# A nanobody against a Nostoc linckia adhesin-like protein

The starting design was a 113-residue nanobody set against the strands and loops of its target, the surface-adhesin protein E-like domain-containing protein of Nostoc linckia.

Target: MSVIAWSFFSFSAWGQRPQENRFLEVANGQNGDRVYVQLDSIKKRNRYGENKVYFSQITLYGQMQLNKSIKSSSSYTADCNNQTLTLHRYATYDASNKLLFNVYYGTPSTPNPPTQKVATDTVGYASWQYVCKQSNEGRR

Starting nanobody: QVQLQESGGGLVQPGGSLRLSCAASGTMSNLIMVGWYRQAPGKERELVASIDLNGKAYYAESVEGRFTISRDNVKNTLYLQMNSLKPEDTAMYYCRDIILDSWGQGTQVTVSS

Predicted starting complex, target first:
């Protein structure tokens, strides 16, 4: 049985703040995917009665993608009034954390970030619901 | 709301061909990373072909050289051309938008003499 060798470098463990929970699993996709919201990325962006929340998420794929990606990272704006997600960036990585695919919107080559309405039974809705609920409860 | 709708399945003899279509409809459909999955009875669903927004296609080893994935960005439609079909290709075929985890209802492909 191989375990992480924490004991070899435990000398600095005390005196550091407790590791914050930086990711929360909000959904499982049908194909074994696990979706995590990055908690320290959540930012409320209000203007003129709008209720919008920026956030990032990680998806761990249940099955390796054909380009060898095992996970993705993405950034969204949730519109809490209209139940939509707008995708700003999507990137995928292999098991060695090598970037395999990347798209970034809001540039001359990809100027129009896609926006979609999220249905209640989808992975996207789980992320949307979480960040919009947190924004309402923690208004400050 | 994005809806995916597959069509084009059916019964075909070994060595035959079928072309599957997946139409995406709804408010905004984003075919950044989309693919065809299949599920045979008693087996887990597997990804057989995918294509990114730049048109780069990827294939499972079991179908490479026989299947061709393509996309029509104007019609927002994904295609799977299946040639040289084998009985092992018998399965329910599903279209998926991988980013959204959106799935169609599936179309049955049966390869049988």
């Amino acid at each position: 049985m191989s375990v992480i060798a924490w004991s070899f470098f435990s000398f600095s463990a005390w005196g550091q703040r407790p590791q914050e929970n930086r990711f929360l699993e909000v959904a499982n996709g049908q194909n074994g995917d696990r979706v995590y919201v990055q908690l320290d990325s959540i930012k409320k962006r209000n203007r003129y009665g709008e209720n919008k929340v920026y956030f990032s998420q990680i998806t761990l794929y249940g099955q390796m993608q054909l380009n060898k990606s095992i996970k993705s990272s993405s950034s969204y704006t949730a519109d809490c009034n209209n139940q939509t997600l707008t995708l700003h960036r999507y990137a995928t990585y292999d098991a060695s954390n090598k970037l395999l695919f990347n798209v970034y919107y809001g540039t001359p080559s990809t100027p129009n970030p896609p926006t979609q309405k999220v249905a209640t039974d989808t992975v996207g809705y789980a992320s949307w619901q979480y960040v919009c609920k947190q924004s309402n409860e923690g208004r400050r | 709301q994005v809806q995916l709708q597959e069509s084009g399945g059916g019964l075909v003899q070994p060595g035959g061909s079928l072309r599957l279509s997946c139409a995406a409809s709804g408010t905004m459909s984003n075919l950044i990373m989309v693919g065809w999955y299949r599920q045979a009875p008693g087996k887990e669903r597997e990804l057989v072909a995918s294509i990114d927004l730049n048109g780069k296609a990827y294939y499972a080893e079991s179908v490479e050289g026989r299947f061709t994935i393509s996309r029509d960005n104007v019609k927002n439609t994904l295609y799977l051309q299946m040639n040289s079909l084998k009985p092992e290709d018998t399965a329910m075929y599903y279209c998926r938008d991988i980013i959204l985890d959106s799935w169609g209802q599936g179309t049955q492909v049966t390869v049988s003499s």

With each chain numbered sequentially, CDR1 and CDR2 lay against target F101 and V103, while CDR3 reached target D33, Y90 and Q116. The framework also met the target's Q63–L66 loop. However plausible, the structures and binding effects described here were all computed, not measured.

## Mutant 1: I99V

I99V shortened a CDR3 residue that rested on target Y90. Versus the starting design, this variant was predicted to be the stronger binder, and it was carried forward. Valine kept the same partner, so the contacts did not explain the gain.

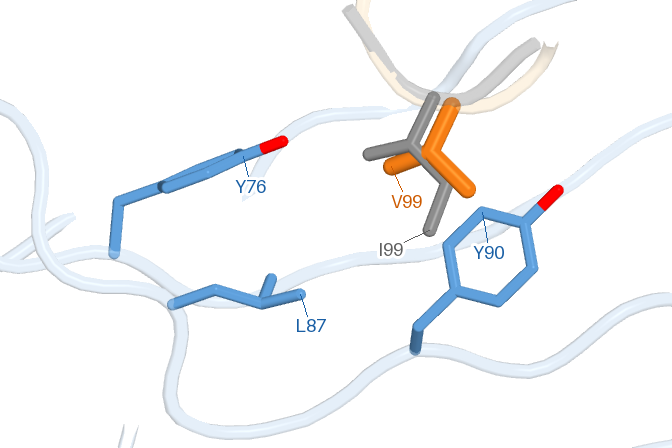
I99V beside target Y76, L87 and Y90, with the old side chain gray, the new one orange and target residues blue. Only one of the repeated predictions is pictured each time, with dashes for its possible hydrogen bonds; the description keeps to bonds found in a majority of the models.

## Mutant 2: I32P, I98N, L100E

Binder I32 had occupied the target's hydrophobic patch of L87, Y90, F101, V103 and Y105, while I98 grazed target Q65 and L100 met target Q116. The three edits made predicted binding weaker and were dropped. The nanobody shifted pose, placing P32 against target Y54 and H88, and N98 against target P113. Its E100 formed a salt bridge with target R47 but neared the like charge of E50. No single edit could be blamed.

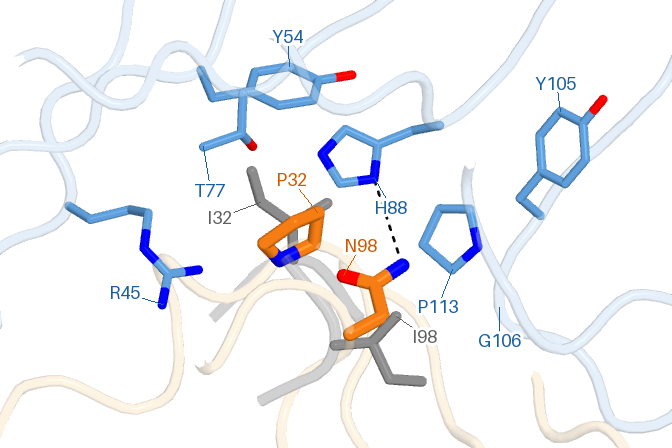
I32P and I98N, with the old binder laid onto the new pose, near target Y54, H88 and P113.

## Mutant 3: S50F, L53A, V99W

Binder S50 had brushed target L66, L53 had touched target F101 and V103, and V99 had met target Y90. Under these edits, modelled binding was impaired. F50 reached target Q65–N67, A53 kept its partners, and W99 spread across several target residues, hydrogen-bonding to Y76. However, binder I32 lost target F101 and V103, and binder R45 lost its backbone bond to target Q63. The added bulk may have displaced useful contacts.

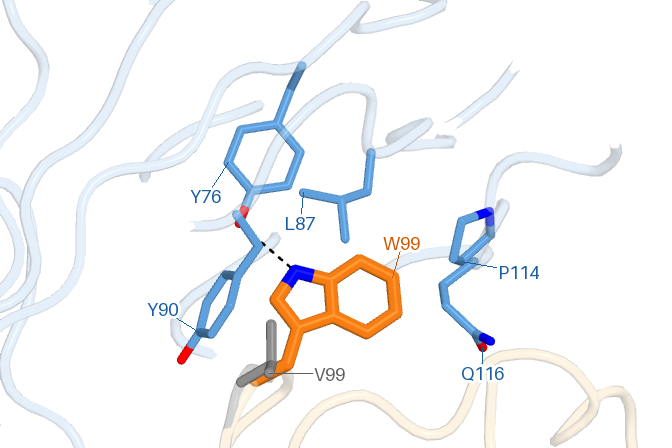
V99W among target Y76, L87, Y90, P114 and Q116.

## Mutant 4: R96L

R96L replaced the CDR3 arginine that formed a salt bridge with target D33. For predicted binding, the edit was severely detrimental. No reliable pose emerged. Leucine cannot pair with a carboxylate, which suggested that the bridge had anchored the complex.

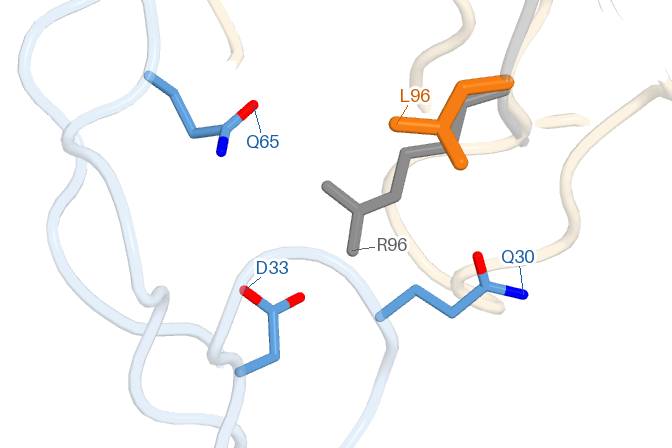
R96L, laid onto the earlier design's pose, near target Q30, D33 and Q65.

## Mutant 5: R96H, V99R, L100F

These edits changed the CDR3 residues facing target D33, Y90 and Q116, respectively. Given all three, the nanobody was expected to bind far worse. It could not be placed with confidence. Histidine, short and mostly uncharged, probably failed to replace the salt bridge, although the other edits may have contributed.

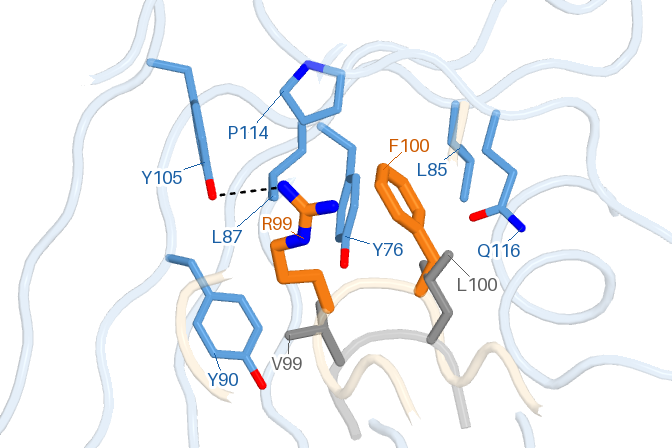
L100F and V99R near target Y76, L87, Y90 and Q116.

## Mutant 6: I32M, Y59F, V99N

Binder I32 and V99 had shared the hydrophobic patch around target Y90, and Y59 had skimmed target L66. In this variant, computed recognition was far poorer than in the best design so far. M32 only grazed target Y105, F59 remained peripheral, and N99 kept target Y90 while hydrogen-bonding to S74. Lost packing at position 32 or the cost of burying an amide could have been responsible.

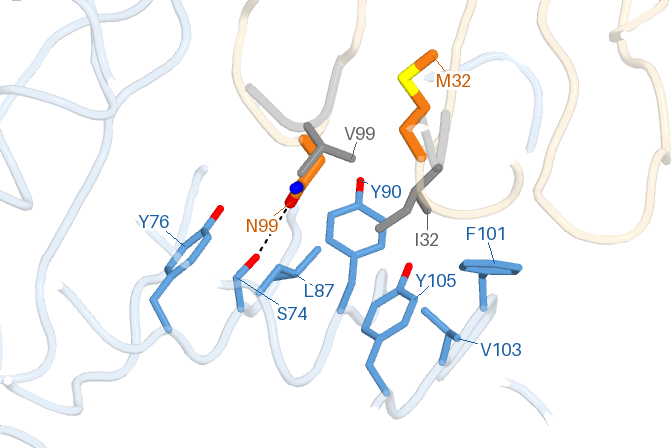
I32M and V99N near target S74, Y90, F101 and Y105.

## Mutant 7: Y58F, I98V

Binder Y58, in CDR2, had lain against target L66 and N67, while I98 scarcely reached target Q65. Versus the best design so far, the double variant was predicted to bind more strongly, and both edits were kept. F58 held the same contacts without a hydroxyl, and V98 settled against target Y61, though binder D101 lost target V123. Either edit might have improved the fit.

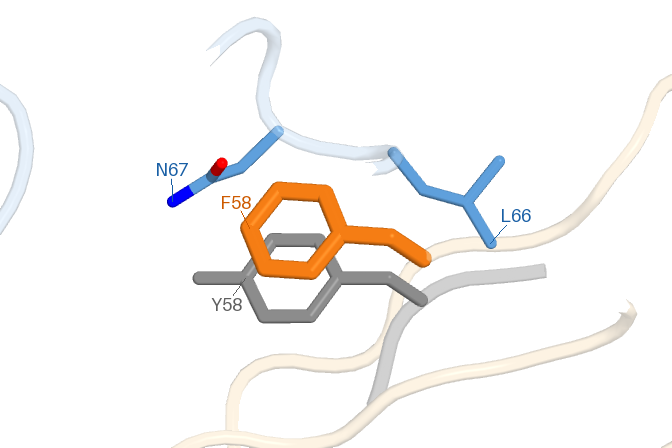
Y58F beside target L66 and N67.

## Mutant 8: N30Y, I32N

In CDR1, N30 had touched target P114, and I32 target Y90, F101 and Y105. The edits made modelled binding much weaker. Y30 merely brushed target Y105, to which N32 hydrogen-bonded. Binder Q1 and D101 also lost their bonds to the backbone of target K117 and Q30. One polar contact was apparently poor compensation for broad nonpolar packing.

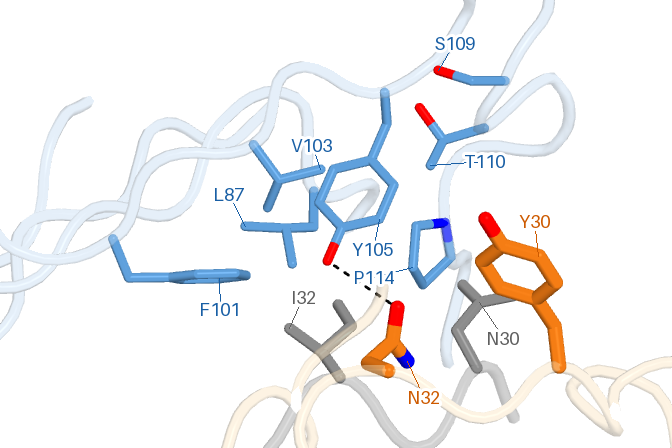
I32N and N30Y near target F101, Y105 and P114.

## Mutant 9: L100F

L100F enlarged the CDR3 residue lying against target Q116. Predicted binding was essentially preserved, and the edit was not adopted. The ring added a contact with target Y76, suggesting room for an aromatic group but little reward for it alone.

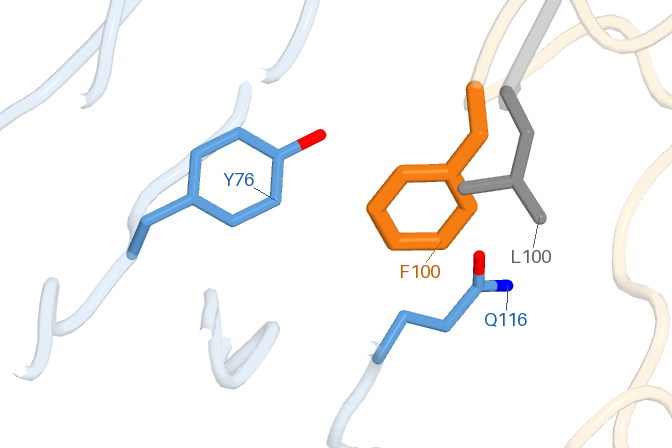
L100F beside target Y76 and Q116.

## Mutant 10: V98F

V98F placed a ring where the binder's valine had met target Y61. As far as computed binding went, the edit was detrimental. F98 touched target Q65 instead. Binder R45 gained a hydrogen bond to target Q30, but D101 lost its own, and binder N30 left target P114. The larger side chain probably disturbed the nanobody's seating.

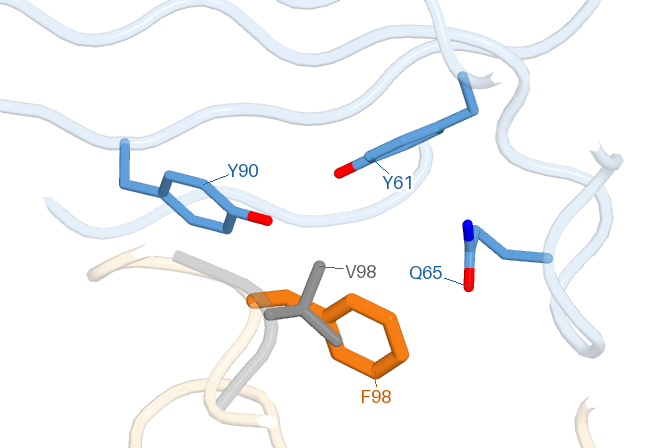
V98F near target Y61, Q65 and Y90.

## Mutant 11: D101S

Binder D101 had rested on target G29 and Q30, hydrogen-bonding to the latter's backbone despite the nearby negative charge of D33. Given D101S, the nanobody was expected to bind far worse. Serine only skimmed target T122 and V123, and binder Q1 lost its bond to target K117. The aspartate's contacts seemingly outweighed any repulsion.

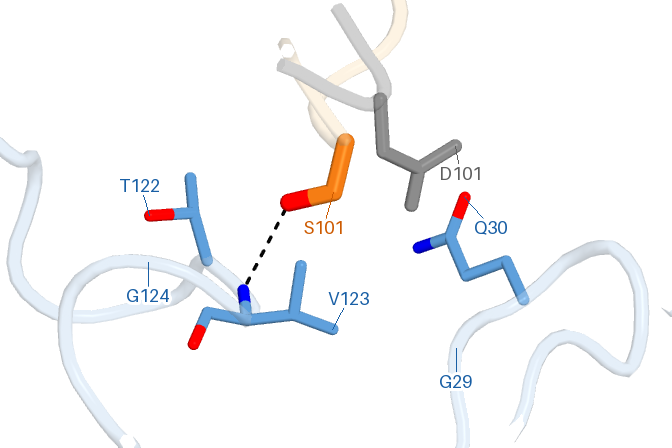
D101S near target G29, Q30, T122 and V123.

## Mutant 12: S29K, I32Y

In CDR1, S29 had no lasting partner, whereas I32 had touched target Y90, F101 and Y105. Predicted recognition in this variant was far poorer than in the best design so far. K29 remained unengaged, and Y32 hydrogen-bonded to target N67 and T92. Binder N30 lost target P114, however, and binder D101 lost target G29 and Q30. Accommodating tyrosine may have strained the wider interface, though its effect was not isolated.

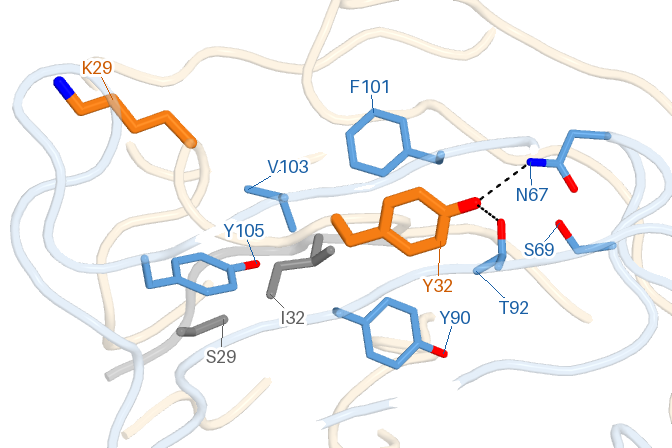
I32Y and S29K with target N67, Y90, T92 and F101.

## Mutant 13: I32L, M33I, D101S

Binder I32 had sat on the hydrophobic patch, M33 on target F101, and D101 on target G29 and Q30. Versus the best design so far, this variant was predicted to be much the weaker binder. L32 and I33 still met the patch, but S101 made only glancing contacts, and binder V98 and W103 lost target Y61 and Q30. D101S, damaging alone, was a plausible main cause.

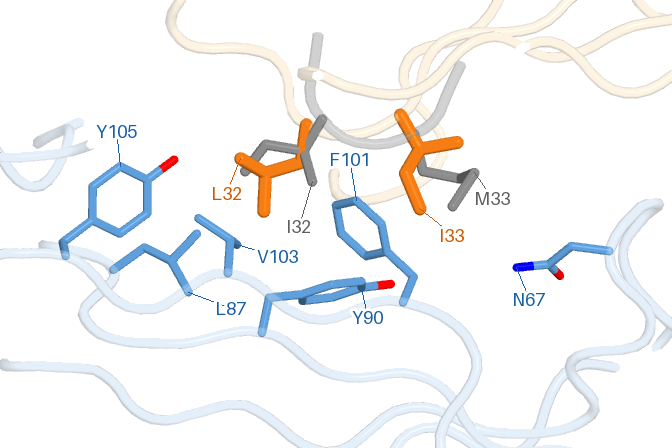
I32L and M33I near target L87, Y90, F101, V103 and Y105.

## Mutant 14: S50F, L53V

In CDR2, S50 had grazed target L66, and L53 had touched target F101. Together the edits made computed binding much weaker. The pose changed, with F50 on target Y90 and T92, and V53 on target P114. Both mutants containing S50F fared poorly, hinting that a ring fitted badly there, but it was never tested alone.

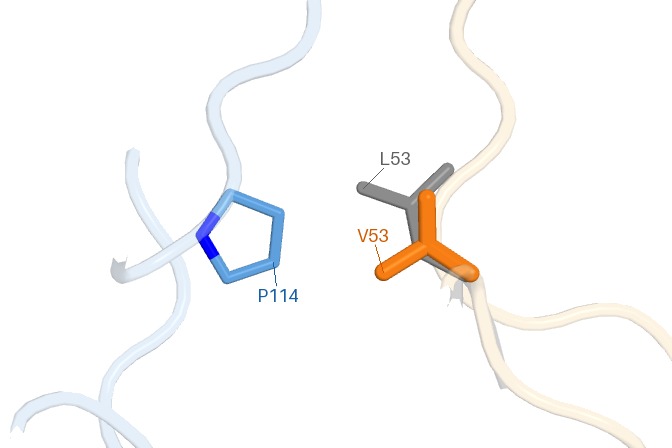
L53V near target P114, with the old binder laid onto the new pose.

## Mutant 15: I32P, M33F, L100F

Binder I32 had contacted target Y90, F101 and Y105, with M33 on target F101 and L100 on target Q116. Under these edits, predicted binding improved, and all three were kept. P32 and F33 both met target Y90 and F101, P32 also reached L87, and F100 spanned target Y76, P114 and Q116. Binder N30 gained hydrogen bonds to target Y105 and N112, while V98 and D101 lost target Y61 and G29.

L100F had been neutral alone, so the CDR1 pair probably contributed, perhaps by stiffening the loop and adding aromatic packing. Proline's different fate in mutant 2 suggested that its companions mattered.

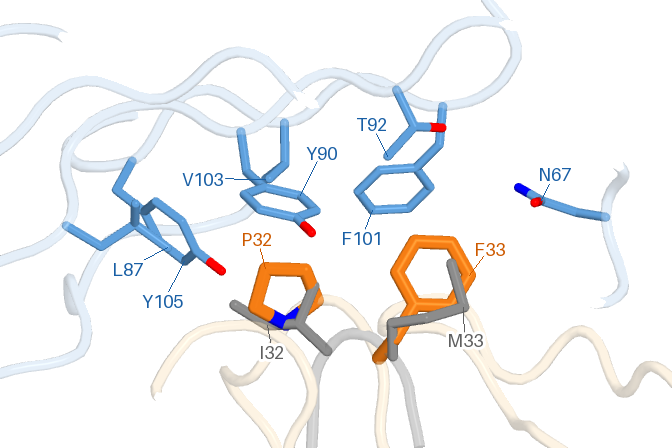
I32P and M33F beside target L87, Y90 and F101.

## Mutant 16: Y59D, F100Y

Binder Y59 had lightly touched target L66, and F100 had lain against target Y76, P114 and Q116. For modelled binding, the pair was detrimental, and it was dropped. D59 stayed peripheral, Y100 exchanged target P114 for L85, and binder L53 lost target Y105. Either the new charge or the hydroxyl could have carried the cost.

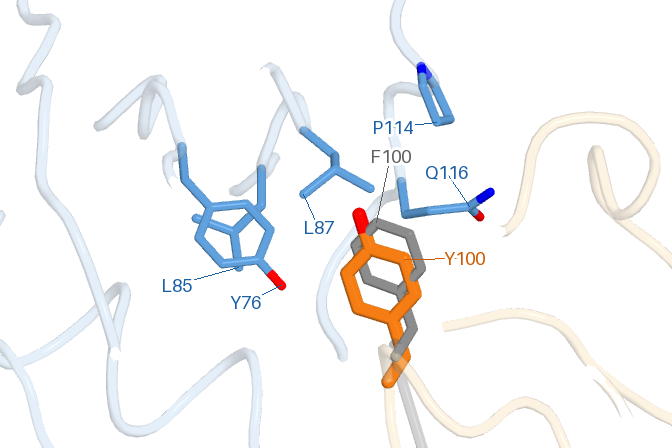
F100Y among target Y76, L85, P114 and Q116.

## What the target wants from a binder

The best design overall was mutant 15, carrying I32P, M33F, Y58F, I98V, I99V and L100F. It was predicted to bind far better than the start, with a confidently modelled interface.

Final nanobody: QVQLQESGGGLVQPGGSLRLSCAASGTMSNLPFVGWYRQAPGKERELVASIDLNGKAFYAESVEGRFTISRDNVKNTLYLQMNSLKPEDTAMYYCRDVVFDSWGQGTQVTVSS

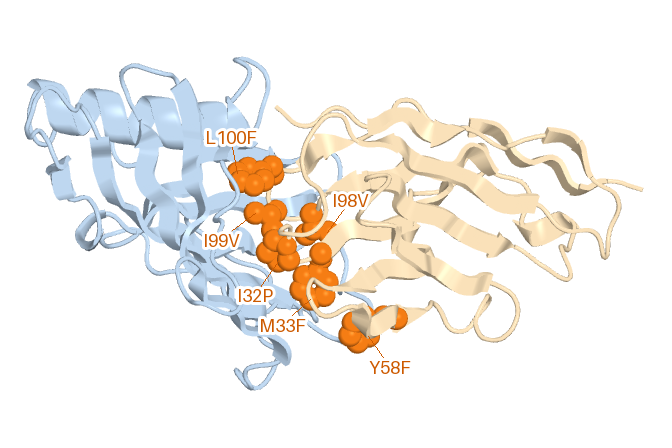
The final complex, with the target pale blue, the binder pale orange and side chains that differ from the start as orange spheres.

The predictions favored nonpolar cover for target L87, Y90 and F101: proline at binder position 32 together with phenylalanine at 33, and a compact valine at 99. They also favored phenylalanine at 58, against target L66 and N67, in combination with valine at 98. Position 100 accepted leucine or phenylalanine against target Q116.

Among polar residues, they favored keeping binder R96 for its salt bridge to target D33, and probably N30 for its hydrogen bonds. Binder D101 also appeared worth retaining, although it was not among the final model's main contacts. Predicted binding suffered with a ring at 98, and in combinations that put a ring at 50, bulky or polar residues at 99, or asparagine, methionine or tyrosine at 32. New hydrogen bonds were generally a poor trade when established packing was lost.